The target was the large ribosomal subunit protein uL29 from Chloroflexota: MKAEEIRALKIEELAKQLEEARQELFNLRFRAATRQLVNHREIPRVRRNIARLKTIIRERELGIR

The starting design was an 89-residue minibinder: LRLTEEKLREILRIFGEQLEEYGEVSGARAKVNFESIFEVTFEDDGASEDDIQALLREAMRALASIPDDRIMSPEEAERAFEREARKLL

Folding the sequences together gives this model.
Amino acid sequence: MKAEEIRALKIEELAKQLEEARQELFNLRFRAATRQLVNHREIPRVRRNIARLKTIIRERELGIR
Amino acid sequence: LRLTEEKLREILRIFGEQLEEYGEVSGARAKVNFESIFEVTFEDDGASEDDIQALLREAMRALASIPDDRIMSPEEAERAFEREARKLL
Repeated sequence: MKAEEIRALKIEELAKQLEEARQELFNLRFRAATRQLVNHREIPRVRRNIARLKTIIRERELGIR
Repeated sequence: LRLTEEKLREILRIFGEQLEEYGEVSGARAKVNFESIFEVTFEDDGASEDDIQALLREAMRALASIPDDRIMSPEEAERAFEREARKLL
């Protein structure tokens, strides 16, 4: 999801997206630890998405546009 | 918990990629972005929140030399943040 699309979301949807992404990261880490992860690039991708979501949420909390 | 060279390079790579989406960025905005990346990267490694916040506090103290109202290009911001964050190594 692009940063522009994320910025258009309501705060409730941002929180939902963050929770979903954190659950996905947890699942990916579990699969990696049990040697079940097929696509190892998924962890970095989800990590970057979580960071983007946290940044935008924090920006709204602080009033930064 | 401590910042290693390898971890800093990973954080800065993500930081640089996301800064390209911003274009020019204020020091305040860049700090929020760096903080978020820093947190998620160590959370993914399984570090405790207390340890992450202690190390992040040190990092943000080092980054305080970058003025909040300074407008930077993505390349300038990445270089400035790398320079200050390396002090934690």

The site was mostly helical and strongly basic. On the target, Ile50, Ala51 and Thr55 formed a small uncharged patch, bordered by Arg22, Arg29, Arg47, Arg48, Arg52, Lys54 and Arg58. The binder laid Val32, Asn33, Ser36 and Val40 of its second helix over this patch, while acidic residues on its first two helices met the positive rim. All structures and binding outcomes here were computed, and would need experiments to confirm them.

The first round put lysine in place of the binder's Val40 and glutamate in place of Asp45, and with these included it was predicted to underperform the start. Val40 had rested against the target's Arg47, Ile50 and Ala51, whereas Asp45 only grazed target Arg29. The variant could not be placed reliably. A positive charge beside target Arg47 and Ile50 seemed the likelier problem, though neither substitution was tested alone.

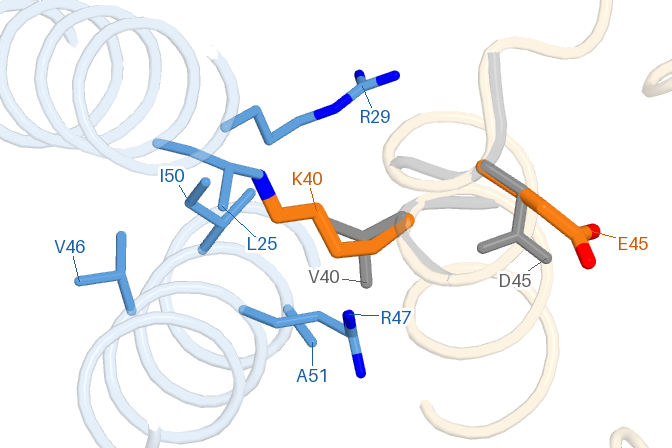
Lysine in place of Val40 and glutamate in place of Asp45, overlaid on the earlier pose near target Arg29, Arg47, Ile50 and Ala51, with old side chains gray, new ones orange and target residues blue. Only one of the repeated predictions is pictured each time, with dashes for its possible hydrogen bonds; the text counts only contacts that most of the models share.

Next came phenylalanine in place of the binder's Glu21 and tryptophan in place of Asp44, whose computed effect was to weaken binding. Glu21, on the first helix, had formed a salt bridge with target Arg52, and Asp44, on the second, had paired with target Arg29 and Arg47. Neutral rings could not supply those charges, and no dependable binding mode emerged.

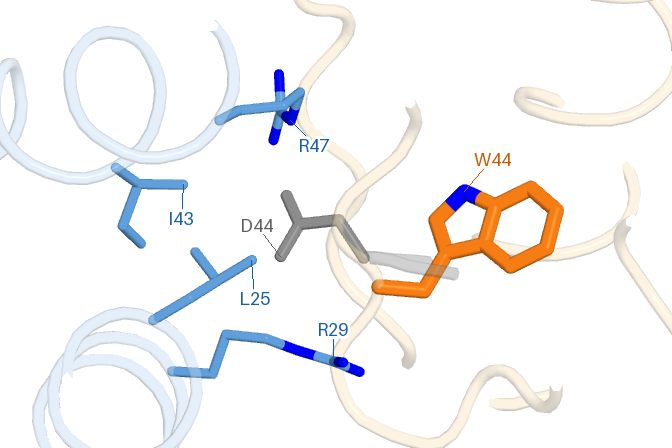
Tryptophan in place of Asp44, overlaid on the earlier pose near target Leu25, Arg29 and Arg47.

With arginine in place of the binder's Glu21 as the only substitution, predicted affinity went down. The pose was uncertain, but a positive side chain had replaced the partner of target Arg52, presumably turning attraction into repulsion.

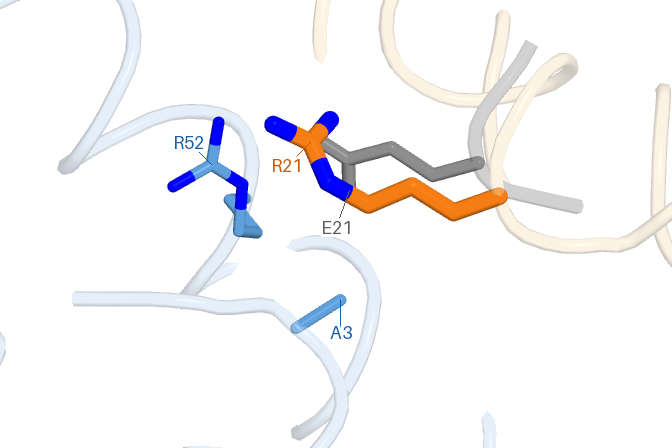
Arginine in place of Glu21, with target Ala3 and Arg52.

Given phenylalanine in place of Tyr22 and aspartate in place of its own Arg29, the design was modelled as an inferior binder. Tyr22, on the first helix, had only brushed target Arg7, Thr55 and Glu59. The binder's Arg29, on the second, had paired with target Glu59 and touched target Ile64 and the backbone of Arg65, despite lying near the like charge of target Arg7. Aspartate would forfeit that salt bridge, but without a trustworthy pose the cause stayed open.

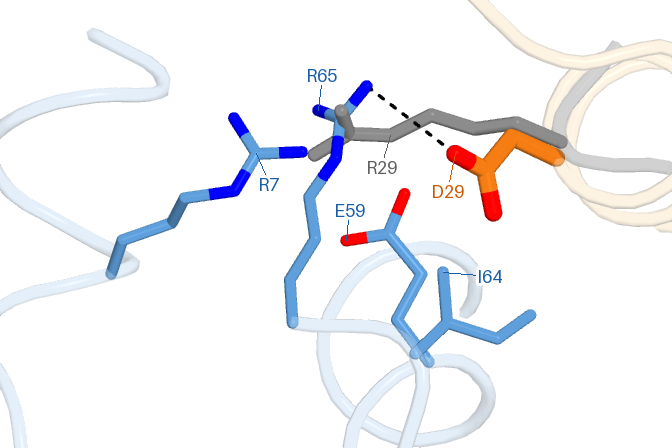
Aspartate in place of binder Arg29, with target Arg7, Glu59, Ile64 and Arg65.

When it carried leucine in place of Tyr22 and tryptophan in place of Asp44, the binder was expected to fall short of the start. The pair removed a ring from the edge of the interface and the acid facing target Arg29 and Arg47. No clear pose showed which loss mattered.

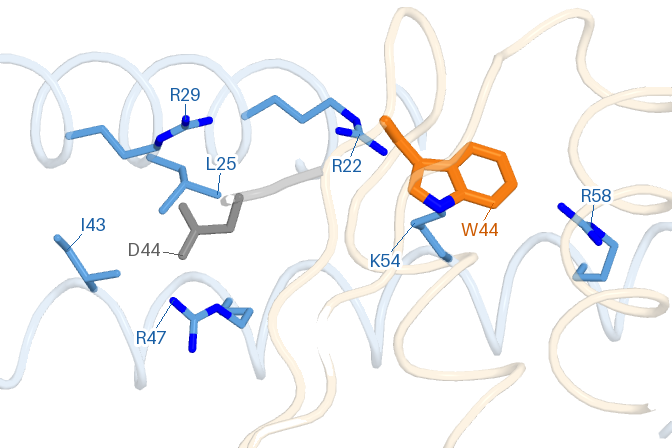
Tryptophan in place of Asp44, superimposed on the earlier pose among target Arg22, Leu25, Arg29 and Arg47.

What tryptophan in place of the binder's Tyr22 and alanine in place of Asp44 did to predicted binding was weaken it. Alanine could not form the salt bridges to target Arg29 and Arg47, and the complex was again poorly defined. Every substitution of Tyr22 had accompanied a loss, but always with a partner, and its faint contacts offered little explanation.

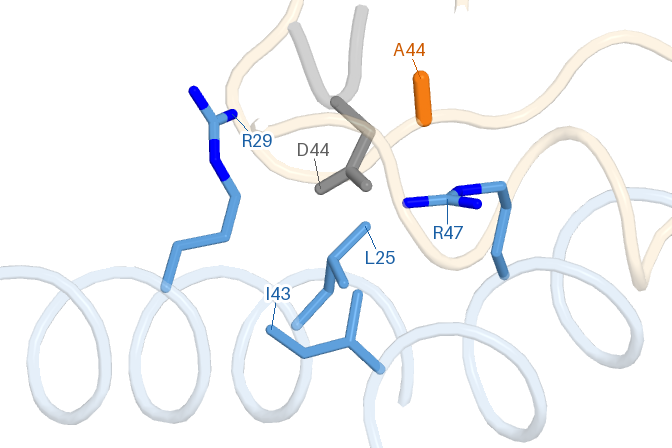
Alanine in place of Asp44, overlaid on the earlier pose near target Leu25, Arg29 and Arg47.

Under serine in place of the binder's Asn33 and aspartate in place of Glu39, both on the second helix, computed affinity held about steady. Ser33 gave up the hydrogen bond to target Thr55, and the binder's Gln18 took up that partner, leaving the backbone of target Arg48. The shorter Asp39 still formed a salt bridge with target Lys54. The start remained the best design so far.

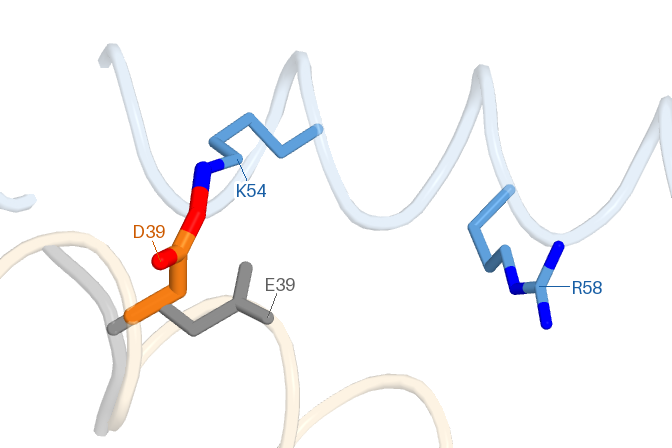
Aspartate in place of Glu39, with target Lys54 and Arg58.

With alanine alone in place of Asn33, the design was predicted to be a superior binder. Ala33 scarcely reached target Thr55, and binder Gln18 again switched its hydrogen bond from the backbone of target Arg48 to that threonine. A small residue here may have made room for the glutamine, with alanine also suiting a helix better than asparagine or serine. Ala33 was carried forward.

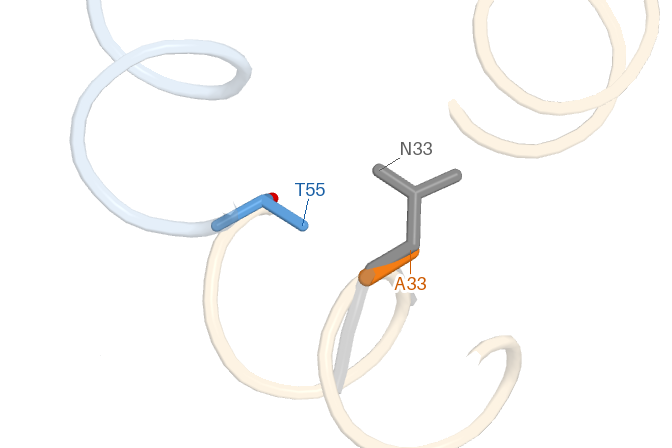
Alanine in place of Asn33, with target Thr55.

Once tryptophan in place of Arg13 and isoleucine in place of Ala33 were included, the binder was expected to underperform the best design so far. Arg13, on the first helix, had sat near the like charge of target Arg48, so replacing it might have relieved repulsion, yet the variant found no convincing pose. Isoleucine may have crowded target Thr55, or the tryptophan may itself have fitted badly.

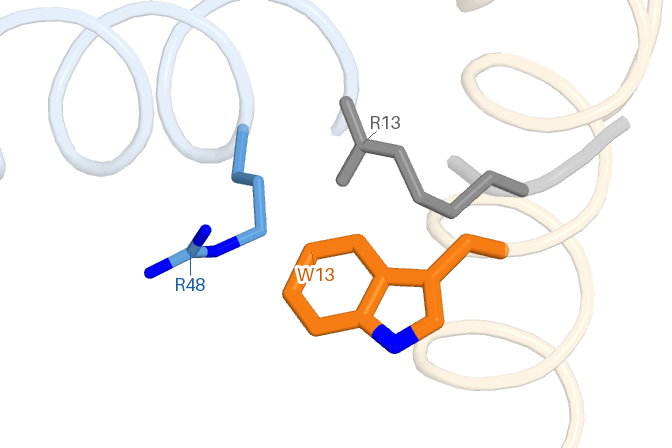
Tryptophan in place of Arg13, with target Arg48.

The next round put methionine in place of Ile14 and phenylalanine in place of Gln18 on the binder's first helix, and the modelled effect was stronger binding. Ile14 had leaned on target Arg48, and the longer, flexible methionine reached target Arg47 too. Phe18 gave up the hydrogen bond to target Thr55, but kept contact with target Arg52 and added Ala51. Broader nonpolar contact, including along the arginine stems, plausibly accounted for the gain, and both substitutions were carried forward.

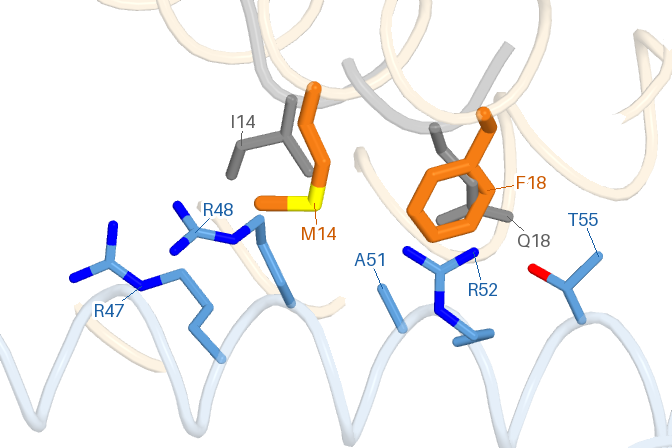
Methionine in place of Ile14 and phenylalanine in place of Gln18, with target Arg47, Arg48, Ala51, Arg52 and Thr55.

Under aspartate in place of the binder's Phe18 and methionine in place of Ser36, predicted affinity dropped sharply. Asp18 gained a salt bridge with target Arg52 but no longer covered target Ala51. Met36 lay against target Ala51, Lys54 and Thr55, without the serine's hydrogen bonding to that threonine. The new charge pair apparently could not offset losing the ring, adding bulk at the centre, or both.

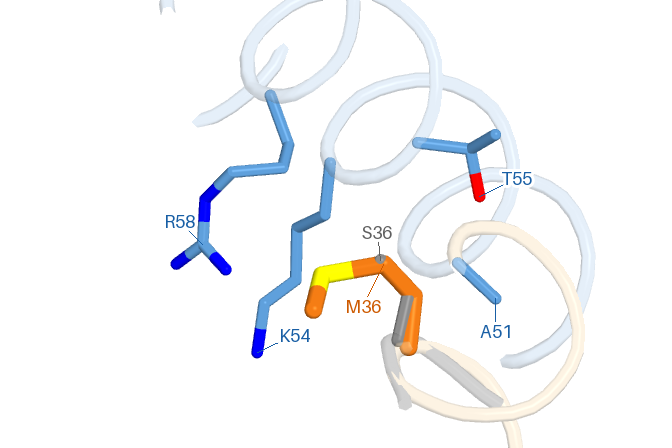
Methionine in place of Ser36, with target Ala51, Lys54, Thr55 and Arg58.

With glutamine in place of its own Arg29 and isoleucine in place of Val40, the design was computed to be a far inferior binder. Glutamine could not keep the salt bridge to target Glu59, and isoleucine added bulk to a rigid, beta-branched side chain facing target Arg47, Ile50 and Ala51. The pose was too uncertain to explain so large a loss from such modest changes.

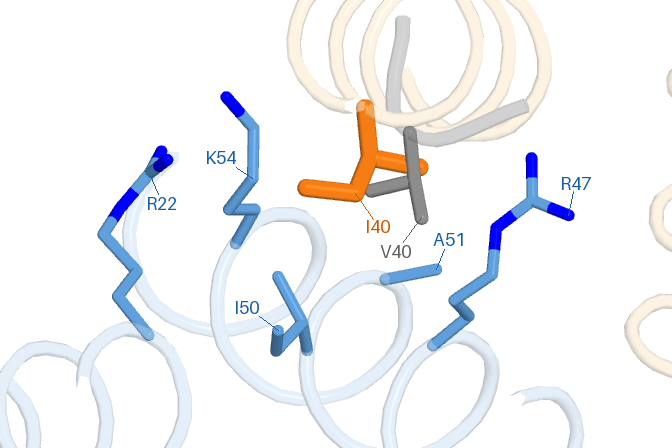
Isoleucine in place of Val40, with target Arg47, Ile50 and Ala51.

As long as threonine stood in place of Ser36, the binder was predicted to trail the best design so far. Thr36 touched target Ala51 as well as Lys54 and Thr55, but lost the hydrogen bonding to that threonine. Elsewhere, binder Glu35 gained a salt bridge with target Arg58, while binder Glu39 sat less snugly against target Lys54. The extra methyl group was probably too much for this close approach of the helices.

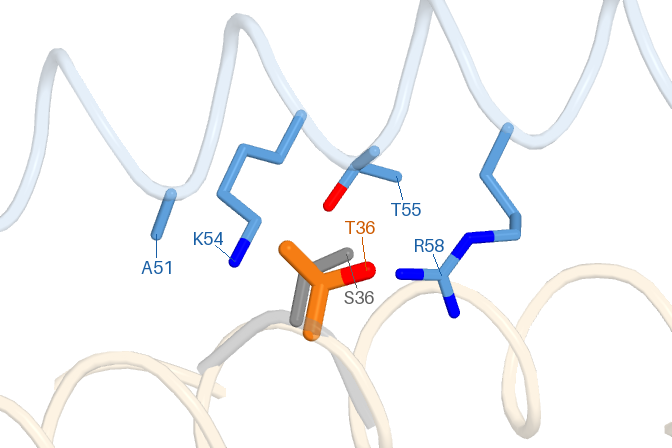
Threonine in place of Ser36, with target Ala51, Lys54, Thr55 and Arg58.

The computed effect of tyrosine in place of the binder's Phe18 and phenylalanine in place of Ala33 was to weaken binding greatly. Phe18 had covered target Ala51 and Arg52, and Ala33 had sat at the edge of target Thr55. The variant had no reliable placement. Crowding at position 33 would fit the earlier isoleucine result, although burying the tyrosine hydroxyl could also have been costly.

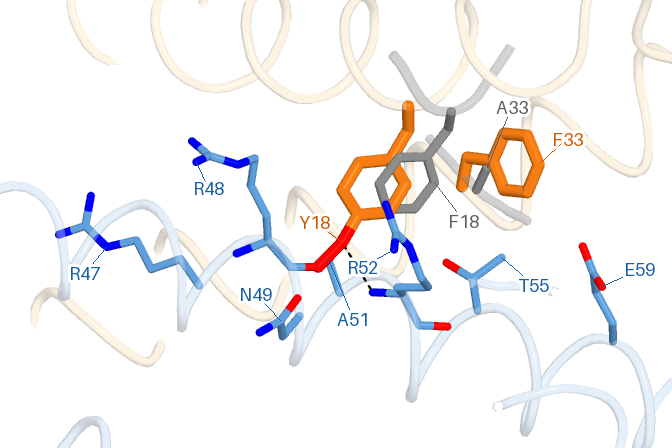
Tyrosine in place of Phe18 and phenylalanine in place of Ala33, with target Ala51, Arg52, Thr55 and Glu59.

With glutamine back in place of the binder's Phe18 and leucine in place of Val40, predicted affinity went up. Gln18 recovered its hydrogen bond to target Thr55, and Leu40 met target Arg47, Ile50 and Ala51, as valine had. Binder Glu21 settled against target Arg52 and binder Glu35 paired with target Arg58, while the binder's Met14 and Glu17 let go of target Arg48. Leucine, which branches farther from the backbone and favors helices, may have fitted the patch better than valine or isoleucine, but its share was not isolated. Both substitutions were kept.

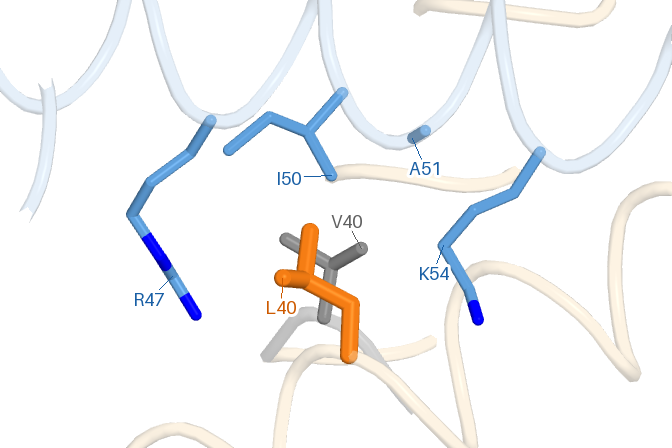
Leucine in place of Val40, with target Arg47, Ile50, Ala51 and Lys54.

Given glutamate in place of its own Arg29 and alanine in place of Ser36, the design was modelled as a roughly equivalent binder. Glu29 exchanged the salt bridge with target Glu59 for one with target Arg65. Ala36 stayed against target Lys54 and Thr55 without hydrogen bonding, which suggested that small size mattered more than the hydroxyl, unless the two changes offset each other. Neither was kept.

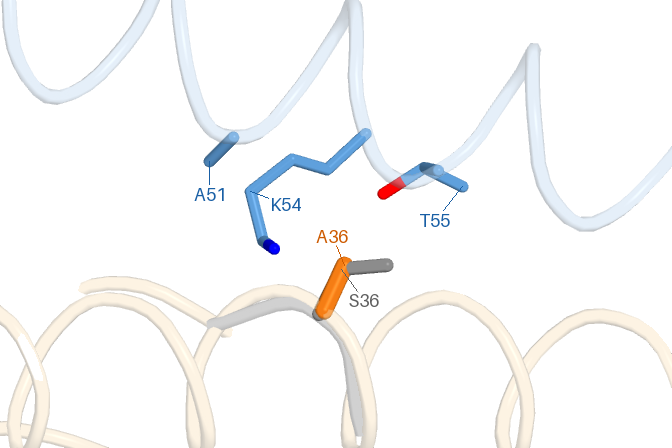
Alanine in place of Ser36, with target Ala51, Lys54 and Thr55.

When it carried aspartate in place of its own Arg29 and tryptophan in place of Asp44, the binder was expected to track the best design so far closely. Asp29 sat near the like charge of target Glu59. Trp44 lost the aspartate's salt bridges, but spread over target Leu25, Arg47 and Ile50 and made a backbone hydrogen bond to target Arg29, so packing may have compensated for charge. Both substitutions had appeared in losing variants of the start, suggesting that partners or background mattered. The pair was not carried forward.

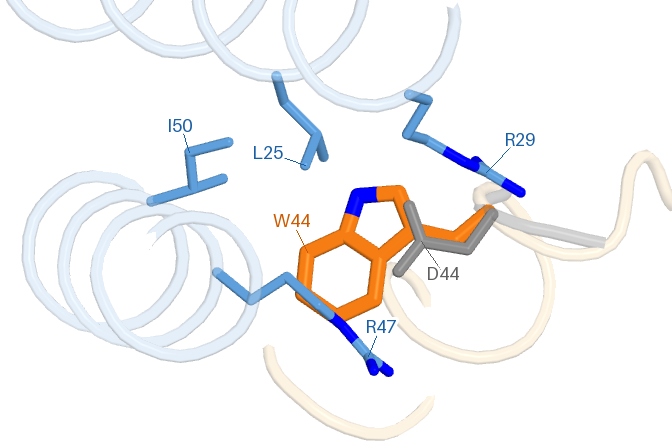
Tryptophan in place of Asp44, with target Leu25, Arg29, Arg47 and Ile50.

The best design overall came from the fifteenth round and was predicted to bind far better than the start, with a confidently modelled interface. It had methionine in place of Ile14, alanine in place of Asn33 and leucine in place of Val40: LRLTEEKLREILRMFGEQLEEYGEVSGARAKVAFESIFELTFEDDGASEDDIQALLREAMRALASIPDDRIMSPEEAERAFEREARKLL

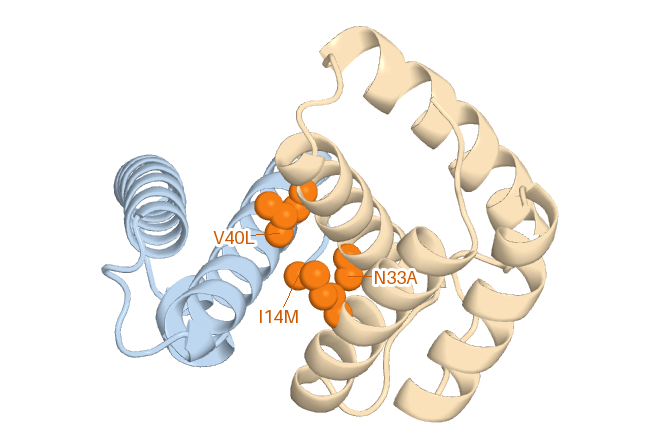
The whole final complex, with the target pale blue, the binder pale orange and the side chains that differ from the start as orange spheres.

The predictions favored a binder with a closely fitted, uncharged centre and an acidic rim. At the centre, that meant leucine at position 40 against target Ile50 and Ala51, methionine at 14 along target Arg47, and valine at 32 against target Thr55 and Arg58. Position 18 accepted either glutamine bonding to target Thr55 or phenylalanine covering target Ala51. Positions 33 and 36 did best small, with alanine at the former and serine, or perhaps alanine, at the latter.

Around the rim, the binder's Glu10, Glu21, Glu35 and Glu39 met the target's Arg47, Arg52, Arg58 and Lys54 respectively, and binder Glu43 bridged target Arg22 and Lys54. Of these acids, only Glu21 was tested alone. The salt bridges from binder positions 29 and 44 appeared replaceable in the strongest background. The predictions argued most directly against a positive charge at 21 and extra bulk at 36. Less certainly, since these came in pairs, they also disfavored large residues at 33, lysine or isoleucine at 40, aspartate or tyrosine at 18, and replacing the binder's Tyr22.